# Editing an antibody Fv against a Halovenus HTH domain-containing protein

The target is an HTH domain-containing protein from Halovenus.

Target sequence: MSEHGRETTYGLEDVTAVFEAREDYAEPLTATEVADELGCSRRTALNKLHDLESETDLTSKTVGARSRVWWIPVHV

Starting heavy chain (HC) and light chain (LC), each numbered sequentially: VH: QVQLQESGPGLVAPSQSLSITCTVSGFSLTSNIVNWVRQPPGKGLEWLGMIGNRGITFYNSALKSRLSISKDNSKSQVFLKMNSLHTDDTARYYCARQKSGAMDYWGQGTTVTVSS VL: DIVLTQSPASLSASVGETVTITCRASGNIEKDLAWYQQKQGKSPQLLVYYATNLADGVPSRFSGSGSGTQYSLKINSLQPDDFGSYYCQHLEDPPFTFGGGTKLEIK

Backbone model:
């Protein structure tokens, strides 16, 4: 499949970089945590996360009653 | 009270490296982004890069091969390094805190002149 | 990278006039746009964040507007203290590029 963070996909490679800069790609992040690292609004981060999830193996789930977290699954 | 202060070398020769320190107070580097911006004499603002809460960095696309940003959270310092200086790197260099979609506090800047 | 095209590049106006500065983005920036004022010899100062919110201490004669790719800064009832340069910046995604600036001269 295509590489994550393709040059023509604005902003999605930077979202991927937030996850990949950490020792554990699978550490879950909220939209607020992604926004805080990327320097954009939470709304913008959420939109980017949805787009990246639709185009890559980025995964999400609801935690507790109200929180959604995203992560890059471990590849084996 | 939020403050940022840049400290740099003043005069640097071409082909050498630039190192500037931004010392911050009134906020934590673990919960705030710091940006670097420069302004050549008589010209506009140019964004250089940033370092995030967890130390993730992003850089100006044209300059990224020459730039490095790092920080020391315990000393409240952010560092900018630029290699292979040219005379057109002469500028006033600023660090600024980013909060809520804007750079809300700026240092006074430090002028760096790249000249033989 | 998002390019911000700021216009006009320079502008002369009289005290008491109303002026508008525009900033056009090459892509949708979702209102992640800031405006700064820079007086000669000084650091930039934040005026507007998230396209429309005034920073603390900014006079209400300043206002920001816009969405998508088109943004404006309006200054009502110009005062002598408003002389200087104005810059827009997007913060939608790094690189956080600036517009080219607008120099406002008071007649």
């Amino acid at each position: 499949m295509s590489e994550h963070g393709r040059e023509t996909t604005y902003g999605l490679e930077d979202v991927t970089a937030v996850f990949e800069a950490r020792e554990d790609y699978a550490e879950p992040l909220t939209a607020t945590e992604v926004a805080d690292e990327l320097g954009c609004s939470r709304r913008t981060a959420l939109n980017k996360l949805h787009d990246l999830e639709s185009e890559t193996d980025l995964t999400s789930k609801t935690v507790g009653a109200r929180s959604r977290v995203w992560w890059i699954p471990v590849h084996v | 009270q939020v403050q940022l202060q840049e400290s740099g070398p003043g005069l640097v020769a071409p082909s050498q490296s630039l190192s500037i320190t931004c010392t911050v107070s009134g906020f934590s580097l673990t919960s705030n982004i710091v940006n670097w911006v420069r302004q050549p004499p008589g010209k506009g603002l140019e964004w250089l890069g940033m370092i995030g809460n967890r130390g993730i960095t992003f850089y100006n696309s044209a300059l990224k091969s020459r730039l490095s940003i790092s920080k020391d959270n315990s000393k409240s310092q952010v560092f900018l390094k630029m290699n292979s200086l040219h005379t057109d790197d002469t500028a006033r260099y600023y660090c600024a805190r980013q909060k809520s979609g804007a750079m809300d506090y700026w240092g006074q800047g430090t002028t760096v002149t790249v000249s033989s | 990278d998002i390019v911000l095209t700021q216009s006009p590049a320079s502008l002369s106006a009289s005290v008491g006039e109303t002026v508008t500065i525009t900033c056009r983005a090459s892509g949708n920036i979702e209102k992640d746009l800031a405006w700064y004022q820079q007086k000669q010899g000084k650091s930039p100062q934040l005026l507007v964040y998230y396209a429309t919110n005034l920073a603390d201490g900014v006079p209400s004669r300043f206002s920001g507007s816009g969405s998508g790719t088109q943004y404006s800064l309006k200054i009502n009832s110009l005062q002598p203290d408003d002389f200087g340069s104005y810059y827009c910046q997007h913060l939608e995604d790094p690189p956080f590029t600036f517009g080219g600036g607008t120099k406002l001269e008071i007649k």

All structures and binding effects described here are computed, and none has been measured.

## LC F96 to E

The first mutant, LC F to E at position 96, is predicted to be very harmful. In the starting design, this CDR-L3 ring rests against target G39. The mutant has no reliable modelled pose, but a plausible cost is burying a charge where a nonpolar ring meets the target's backbone. The starting design remains the working design.

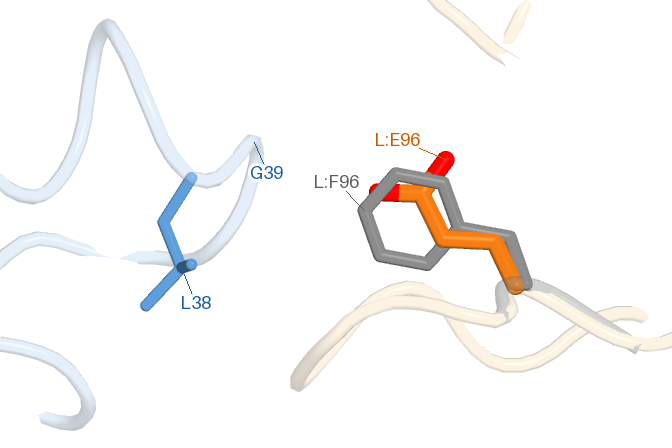
LC F96 to E is overlaid on the earlier pose near target L38 and G39, with the old side chain gray, the new orange and target residues blue. The close-ups each come from a single predicted structure, whose polar contacts are dashed; the text goes by what most predictions agree on, which may be fewer bonds.

## HC I56 to V, HC F58 to Y, LC D32 to L

Combining HC I to V at position 56, HC F to Y at position 58 and LC D to L at position 32 is predicted to be severely harmful. The two CDR-H2 residues originally cover target D14, V18, A21, E37 and L38, while LC D32 hydrogen-bonds to target S41 and T44. Valine offers less surface and leucine's side chain cannot hydrogen-bond, but without a dependable pose the cause stays open.

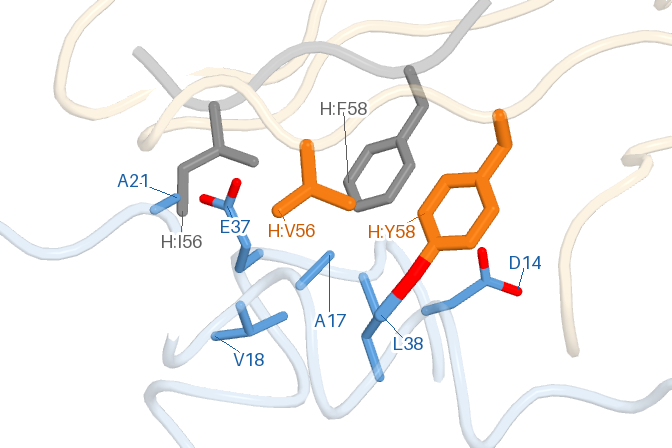
HC I56 to V and F58 to Y appear with target D14, V18, A21 and L38.

## HC R54 to S

HC R to S at position 54 is predicted to be helpful. The CDR-H2 arginine forms a salt bridge with target E27 but also lies near the positive target R22. Serine gives up the bridge, keeps the backbone hydrogen bond to target E37 and adds a second bond to it, while HC I56 gains contact with target A17. Relief from repulsion and the extra bond apparently outweigh the lost bridge. This mutant becomes the working design.

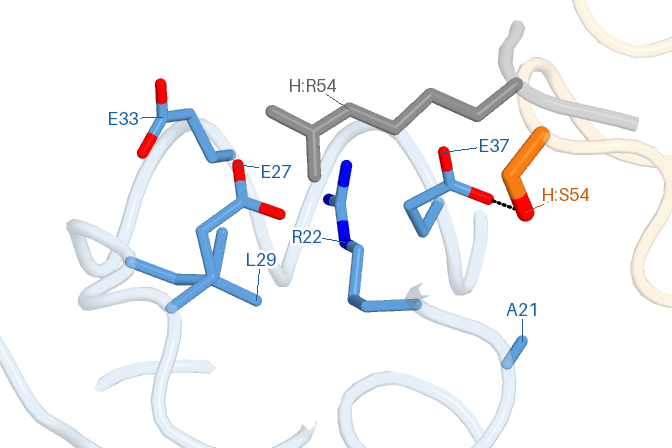
HC R54 to S is shown among target R22, E27 and E37.

## HC N53 to K

HC N to K at position 53 is predicted to be harmless, with no clear gain. Asparagine only grazes target D36 and E37, whereas lysine lies against D36 and forms a salt bridge. The cost of drawing both charges away from water may cancel their attraction. The edit is not kept.

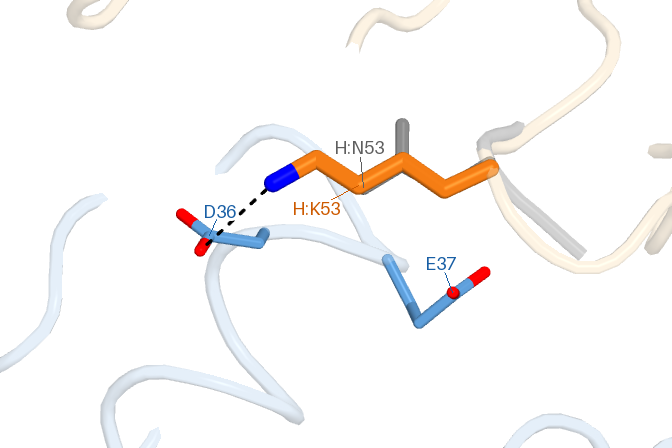
HC N53 to K sits beside target D36 and E37.

## HC N53 to I, HC S54 to E, LC D93 to S

A mutant with HC N to I at position 53, HC S to E at position 54 and LC D to S at position 93 is predicted to be harmful. Its placement is uncertain, leaving only the old contacts as clues. HC N53 makes little contact, but glutamate would put a negative charge near target E37, and removing LC D93 forfeits a salt bridge to target K48.

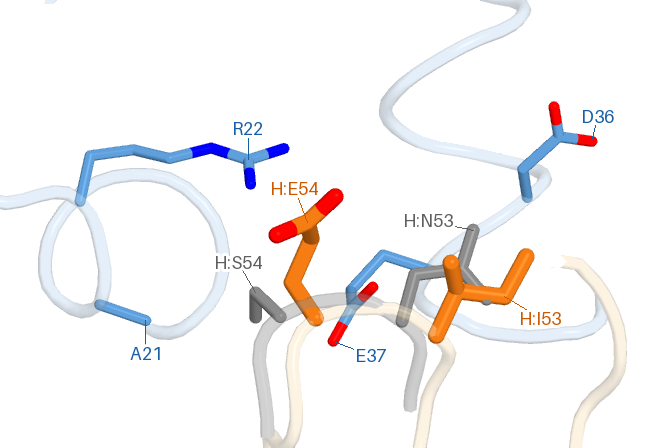
HC N53 to I and S54 to E are drawn with target R22, D36 and E37.

## HC I33 to G, HC I56 to F, LC E30 to Q

Together, HC I to G at position 33, HC I to F at position 56 and LC E to Q at position 30 are predicted to be very harmful. HC I33 and LC E30 only brush the target, whereas HC I56 fits against helical target residues A17, V18 and A21. A ring might crowd that patch, or glycine might loosen CDR-H1, but no trustworthy pose distinguishes these possibilities.

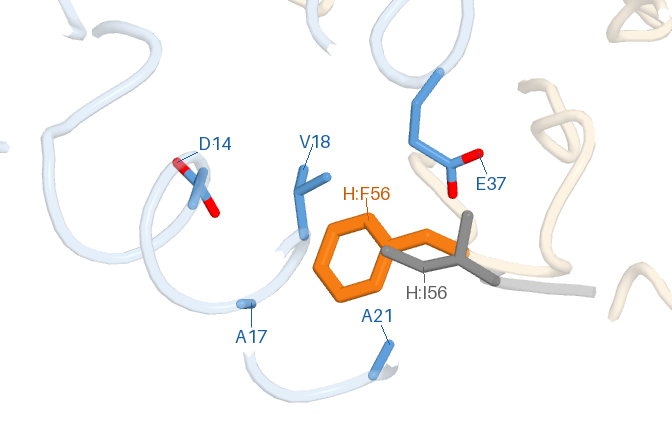
HC I56 to F is shown near target A17, V18 and A21.

## HC Q98 to M, LC D93 to N

Pairing HC Q to M at position 98 with LC D to N at position 93 is predicted to be strongly harmful. Methionine cannot reproduce the CDR-H3 glutamine's hydrogen bond to the backbone of target G39, and asparagine lacks the charge to pair with target K48. Either loss could matter, although the mutant cannot be placed with confidence.

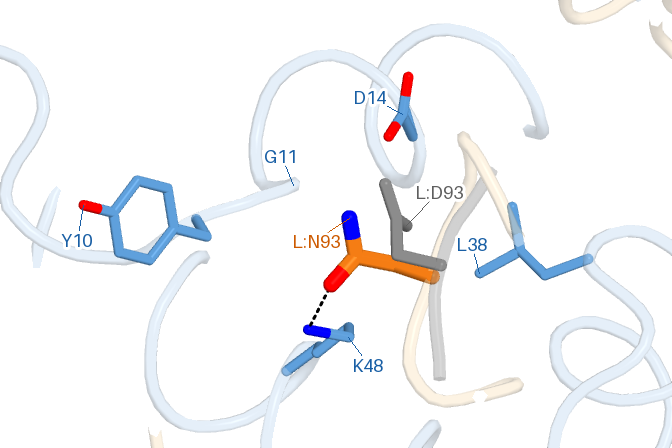
LC D93 to N appears with target D14, L38 and K48.

## HC S54 to R, LC E92 to Y

The next mutant, HC S to R at position 54 with LC E to Y at position 92, is predicted to be very harmful. The first edit reverses an earlier gain. The second replaces a CDR-L3 glutamate that touches target T44 and pairs with target K48. The new pose is unresolved, so the tyrosine's share of the harm is unknown.

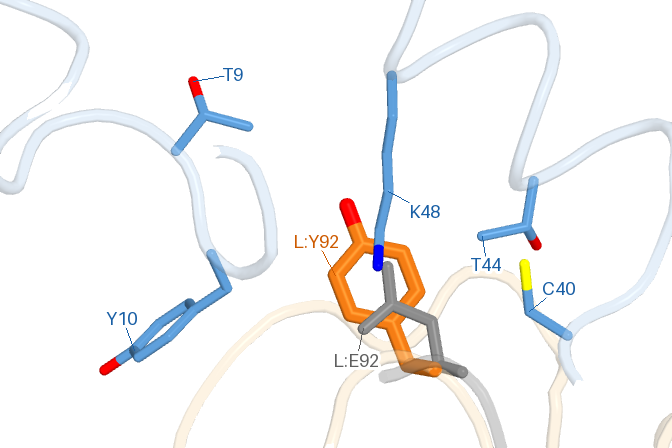
LC E92 to Y is drawn near target C40, T44 and K48.

## HC Q98 to D, LC E92 to L, LC D93 to N

HC Q to D at position 98, LC E to L at position 92 and LC D to N at position 93 are jointly predicted to be severely harmful. Target K48 loses both acidic partners, and aspartate cannot donate a hydrogen bond to the backbone of target G39 as glutamine can. These are likely costs, though no reliable pose confirms them.

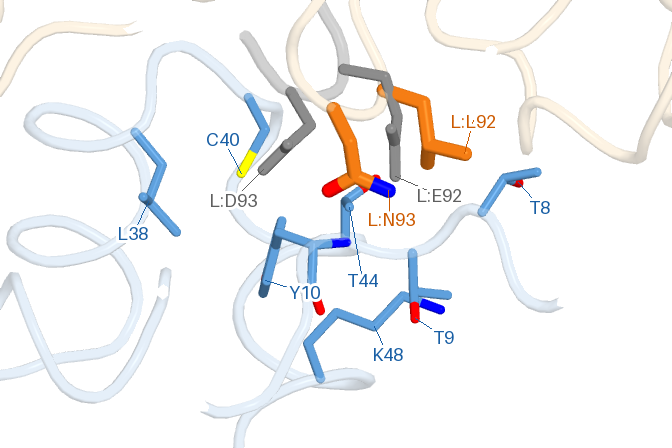
LC E92 to L and D93 to N appear beside target T44 and K48.

## HC I56 to V, HC F58 to T, LC F96 to R

Making HC I to V at position 56, HC F to T at position 58 and LC F to R at position 96 is predicted to be very harmful. The smaller CDR-H2 side chains would cover less of target V18 and L38, and a charge again replaces the ring over target G39. With the pose uncertain, lost nonpolar contact is only a possible explanation.

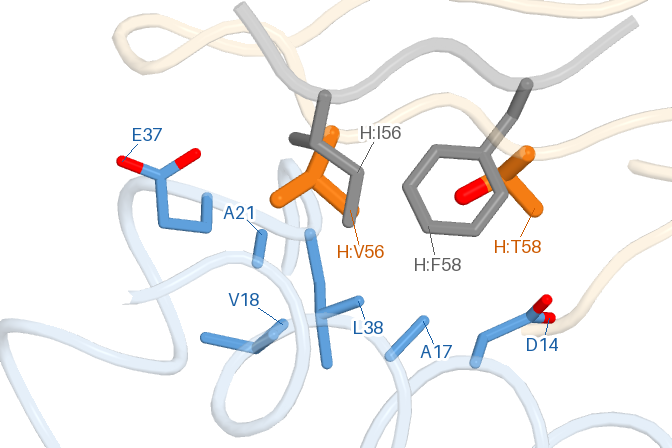
HC I56 to V and F58 to T are shown with target D14, V18 and L38.

## HC F58 to R, LC E30 to Y, LC D32 to N

The combination of HC F to R at position 58, LC E to Y at position 30 and LC D to N at position 32 is predicted to be helpful. Where phenylalanine simply leans on target D14 and L38, arginine forms a salt bridge with the first and hydrogen-bonds to the backbone of the second, despite nearing the positive target K48. In CDR-L1, LC Y30 lies against target R43 and hydrogen-bonds to it, while LC N32 gives up the bonds to target S41 and T44.

The binder also shifts. HC M50 meets target L38 and G39, and LC E92 bonds backbone to backbone with target S41, while some packing against target A21, S41 and T44 disappears. No single edit can be credited, and all three enter the working design.

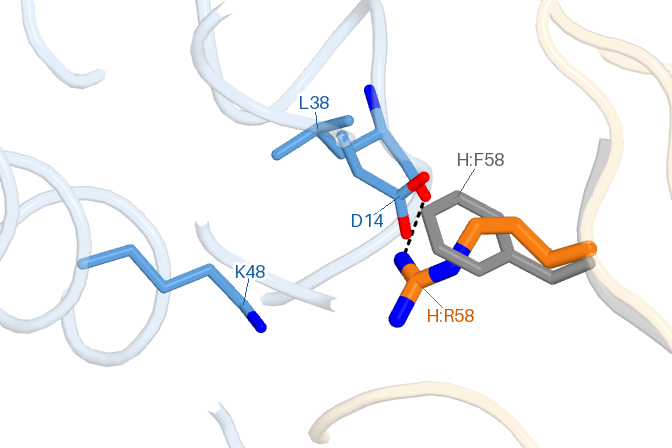
HC F58 to R appears with target D14, L38 and K48, the old binder overlaid on the new pose.

## HC S54 to T, LC F96 to L

HC T in place of S adds a methyl group, and LC L in place of F removes a ring: this pair, S to T at position 54 and F to L at position 96, is predicted to be harmless. Threonine preserves both hydrogen bonds to target E37. Leucine scarcely reaches target G39, but LC P94 now touches target G39 and C40, perhaps compensating. With no clear gain, neither edit is kept.

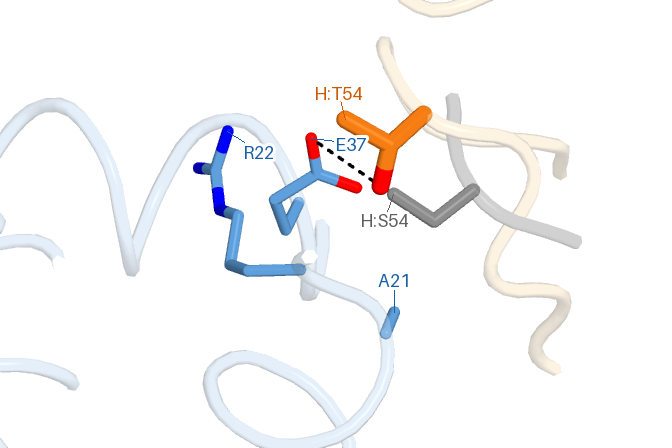
HC S54 to T is drawn beside target A21, R22 and E37.

## HC G52 to Q, HC R58 to K, LC F96 to Q

A mutant carrying HC G to Q at position 52, HC R to K at position 58 and LC F to Q at position 96 is predicted to be harmful. The pose shifts, and neither glutamine makes much contact. Lysine keeps the bridge to target D14 but trades the bond to target L38 for contacts with target T9 and Y10. HC M50 leaves target L38 and G39, and HC S54 loses its backbone bond to target E37. New bonds elsewhere seem insufficient to repay these losses.

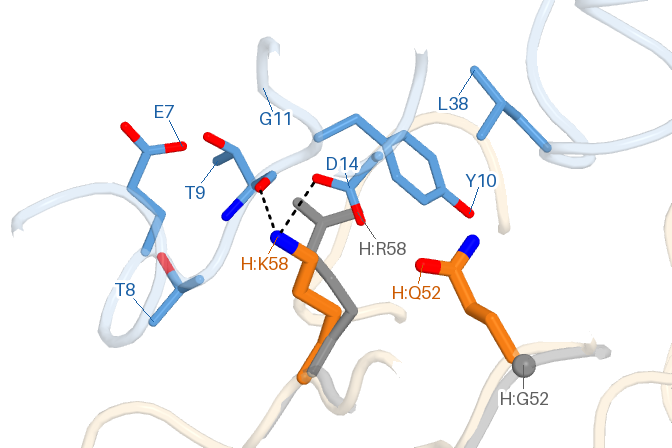
HC G52 to Q and R58 to K appear with target Y10, D14 and L38, the old binder overlaid on the new pose.

## HC K99 to E, HC G101 to L

Two CDR-H3 edits, HC K to E at position 99 and HC G to L at position 101, are predicted to be helpful. Neither original residue touches the target consistently, nor does the new glutamate, but leucine reaches target S41. That added packing may explain the gain, although an indirect effect of the charge reversal cannot be excluded. Both join the working design.

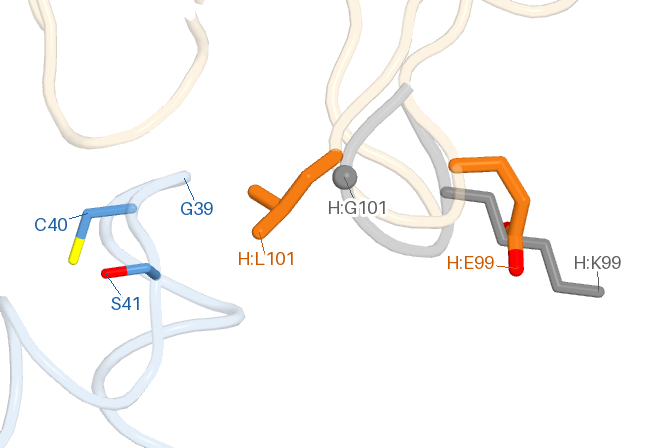
HC K99 to E and G101 to L are shown with target G39, C40 and S41.

## HC I33 to M, HC R58 to L, LC L91 to K

Taken together, HC I to M at position 33, HC R to L at position 58 and LC L to K at position 91 are predicted to be very harmful. Methionine settles against target D36 and G39, and LC K91 bonds backbone to backbone with target S41. HC L58 touches target Y10, D14 and L38 but lacks arginine's salt bridge and hydrogen bond. The extra packing may be a poor substitute for these, and the new lysine charge could also be costly.

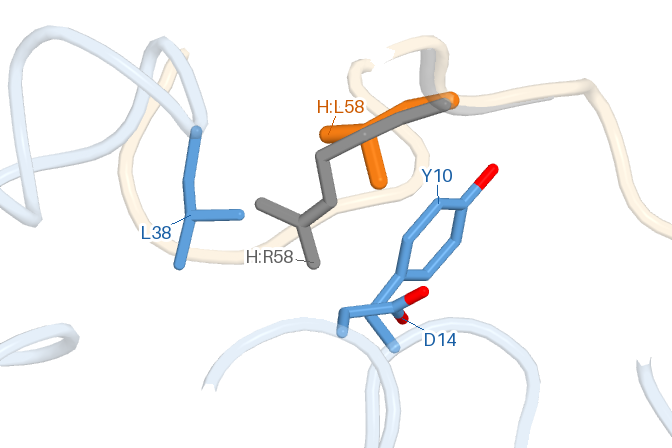
HC R58 to L appears near target Y10, D14 and L38, the old binder overlaid on the new pose.

## HC R58 to L, LC E92 to Q

HC R to L at position 58 with LC E to Q at position 92 is predicted to be strongly harmful. Leucine retains only packing against target D14. Glutamine still bonds to target T44 but loses the bonds to target S41. Two poor mutants now share HC L58, suggesting that arginine matters here, though neither isolates it.

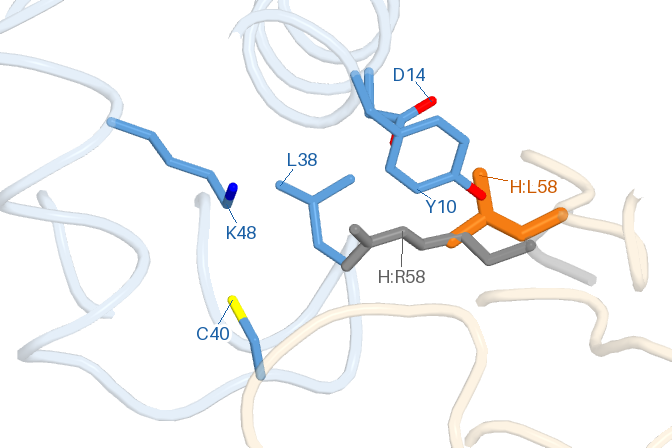
HC R58 to L is drawn with target D14, L38 and K48.

## HC N53 to K, HC A102 to Y, LC F96 to Y

Introducing HC N to K at position 53, HC A to Y at position 102 and LC F to Y at position 96 is predicted to be helpful. LC Y96 keeps a ring against target G39 and adds a hydrogen bond to its backbone, while HC Q98 and M50 lose their contacts there. HC L101 gains target C40. Because HC K53 only skims the target and HC Y102 has no lasting contact, LC Y96 is the likeliest contributor, though it is not tested alone. All three edits are kept.

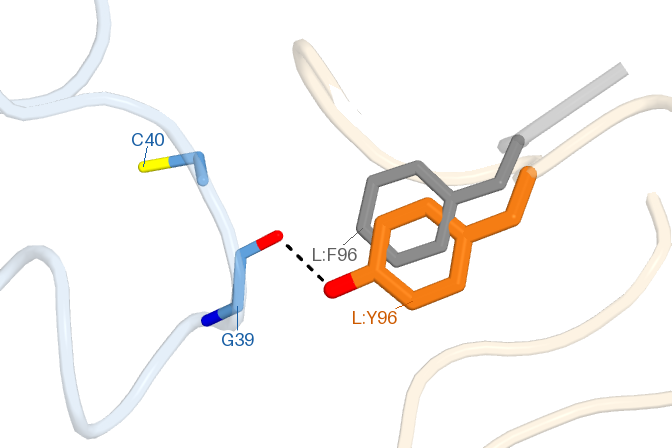
LC F96 to Y is shown beside target G39 and C40.

## What this target wants from a binder

The last working design is the best overall. It is predicted to bind far better than the start, with moderate confidence in its modelled interface.

Final sequences: VH: QVQLQESGPGLVAPSQSLSITCTVSGFSLTSNIVNWVRQPPGKGLEWLGMIGKSGITRYNSALKSRLSISKDNSKSQVFLKMNSLHTDDTARYYCARQESLYMDYWGQGTTVTVSS VL: DIVLTQSPASLSASVGETVTITCRASGNIYKNLAWYQQKQGKSPQLLVYYATNLADGVPSRFSGSGSGTQYSLKINSLQPDDFGSYYCQHLEDPPYTFGGGTKLEIK

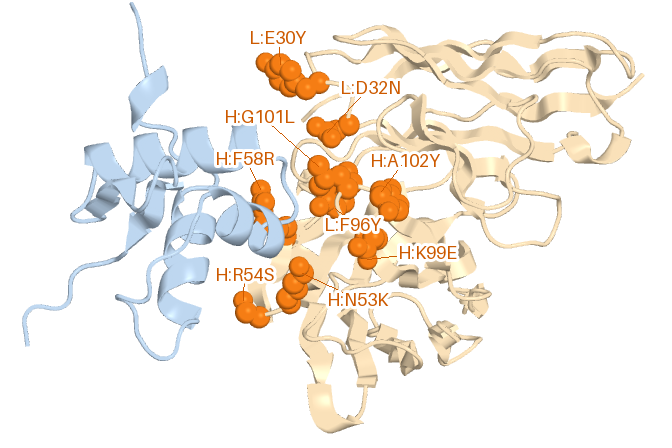
The final complex shows the target in pale blue, the binder in pale orange and side chains that differ from the start as orange spheres.

The predictions favor a binder that surrounds the target's G39 to S41 loop and pairs with charges on the neighboring helices. In CDR-H2, they favor a small hydroxyl side chain at HC position 54 for target E37, isoleucine at 56 for target A17 and V18, and arginine at 58 for target D14 and the backbone of target L38. HC M50 and L101 supply nonpolar contact with target L38, C40 and S41.

On the LC, they favor tyrosine at position 30 against target R43, glutamate at 92 bonding to target S41 and T44, aspartate at 93 pairing with target K48, and tyrosine at 96 over target G39.

They disfavor arginine at HC position 54 and glutamate at LC position 96, the two choices shown to be inferior by single edits. Combined edits also caution against resizing HC I56, replacing HC R58 with leucine, or neutralizing LC E92 and D93. An added contact does not by itself assure better predicted binding, so each must be weighed against what it displaces.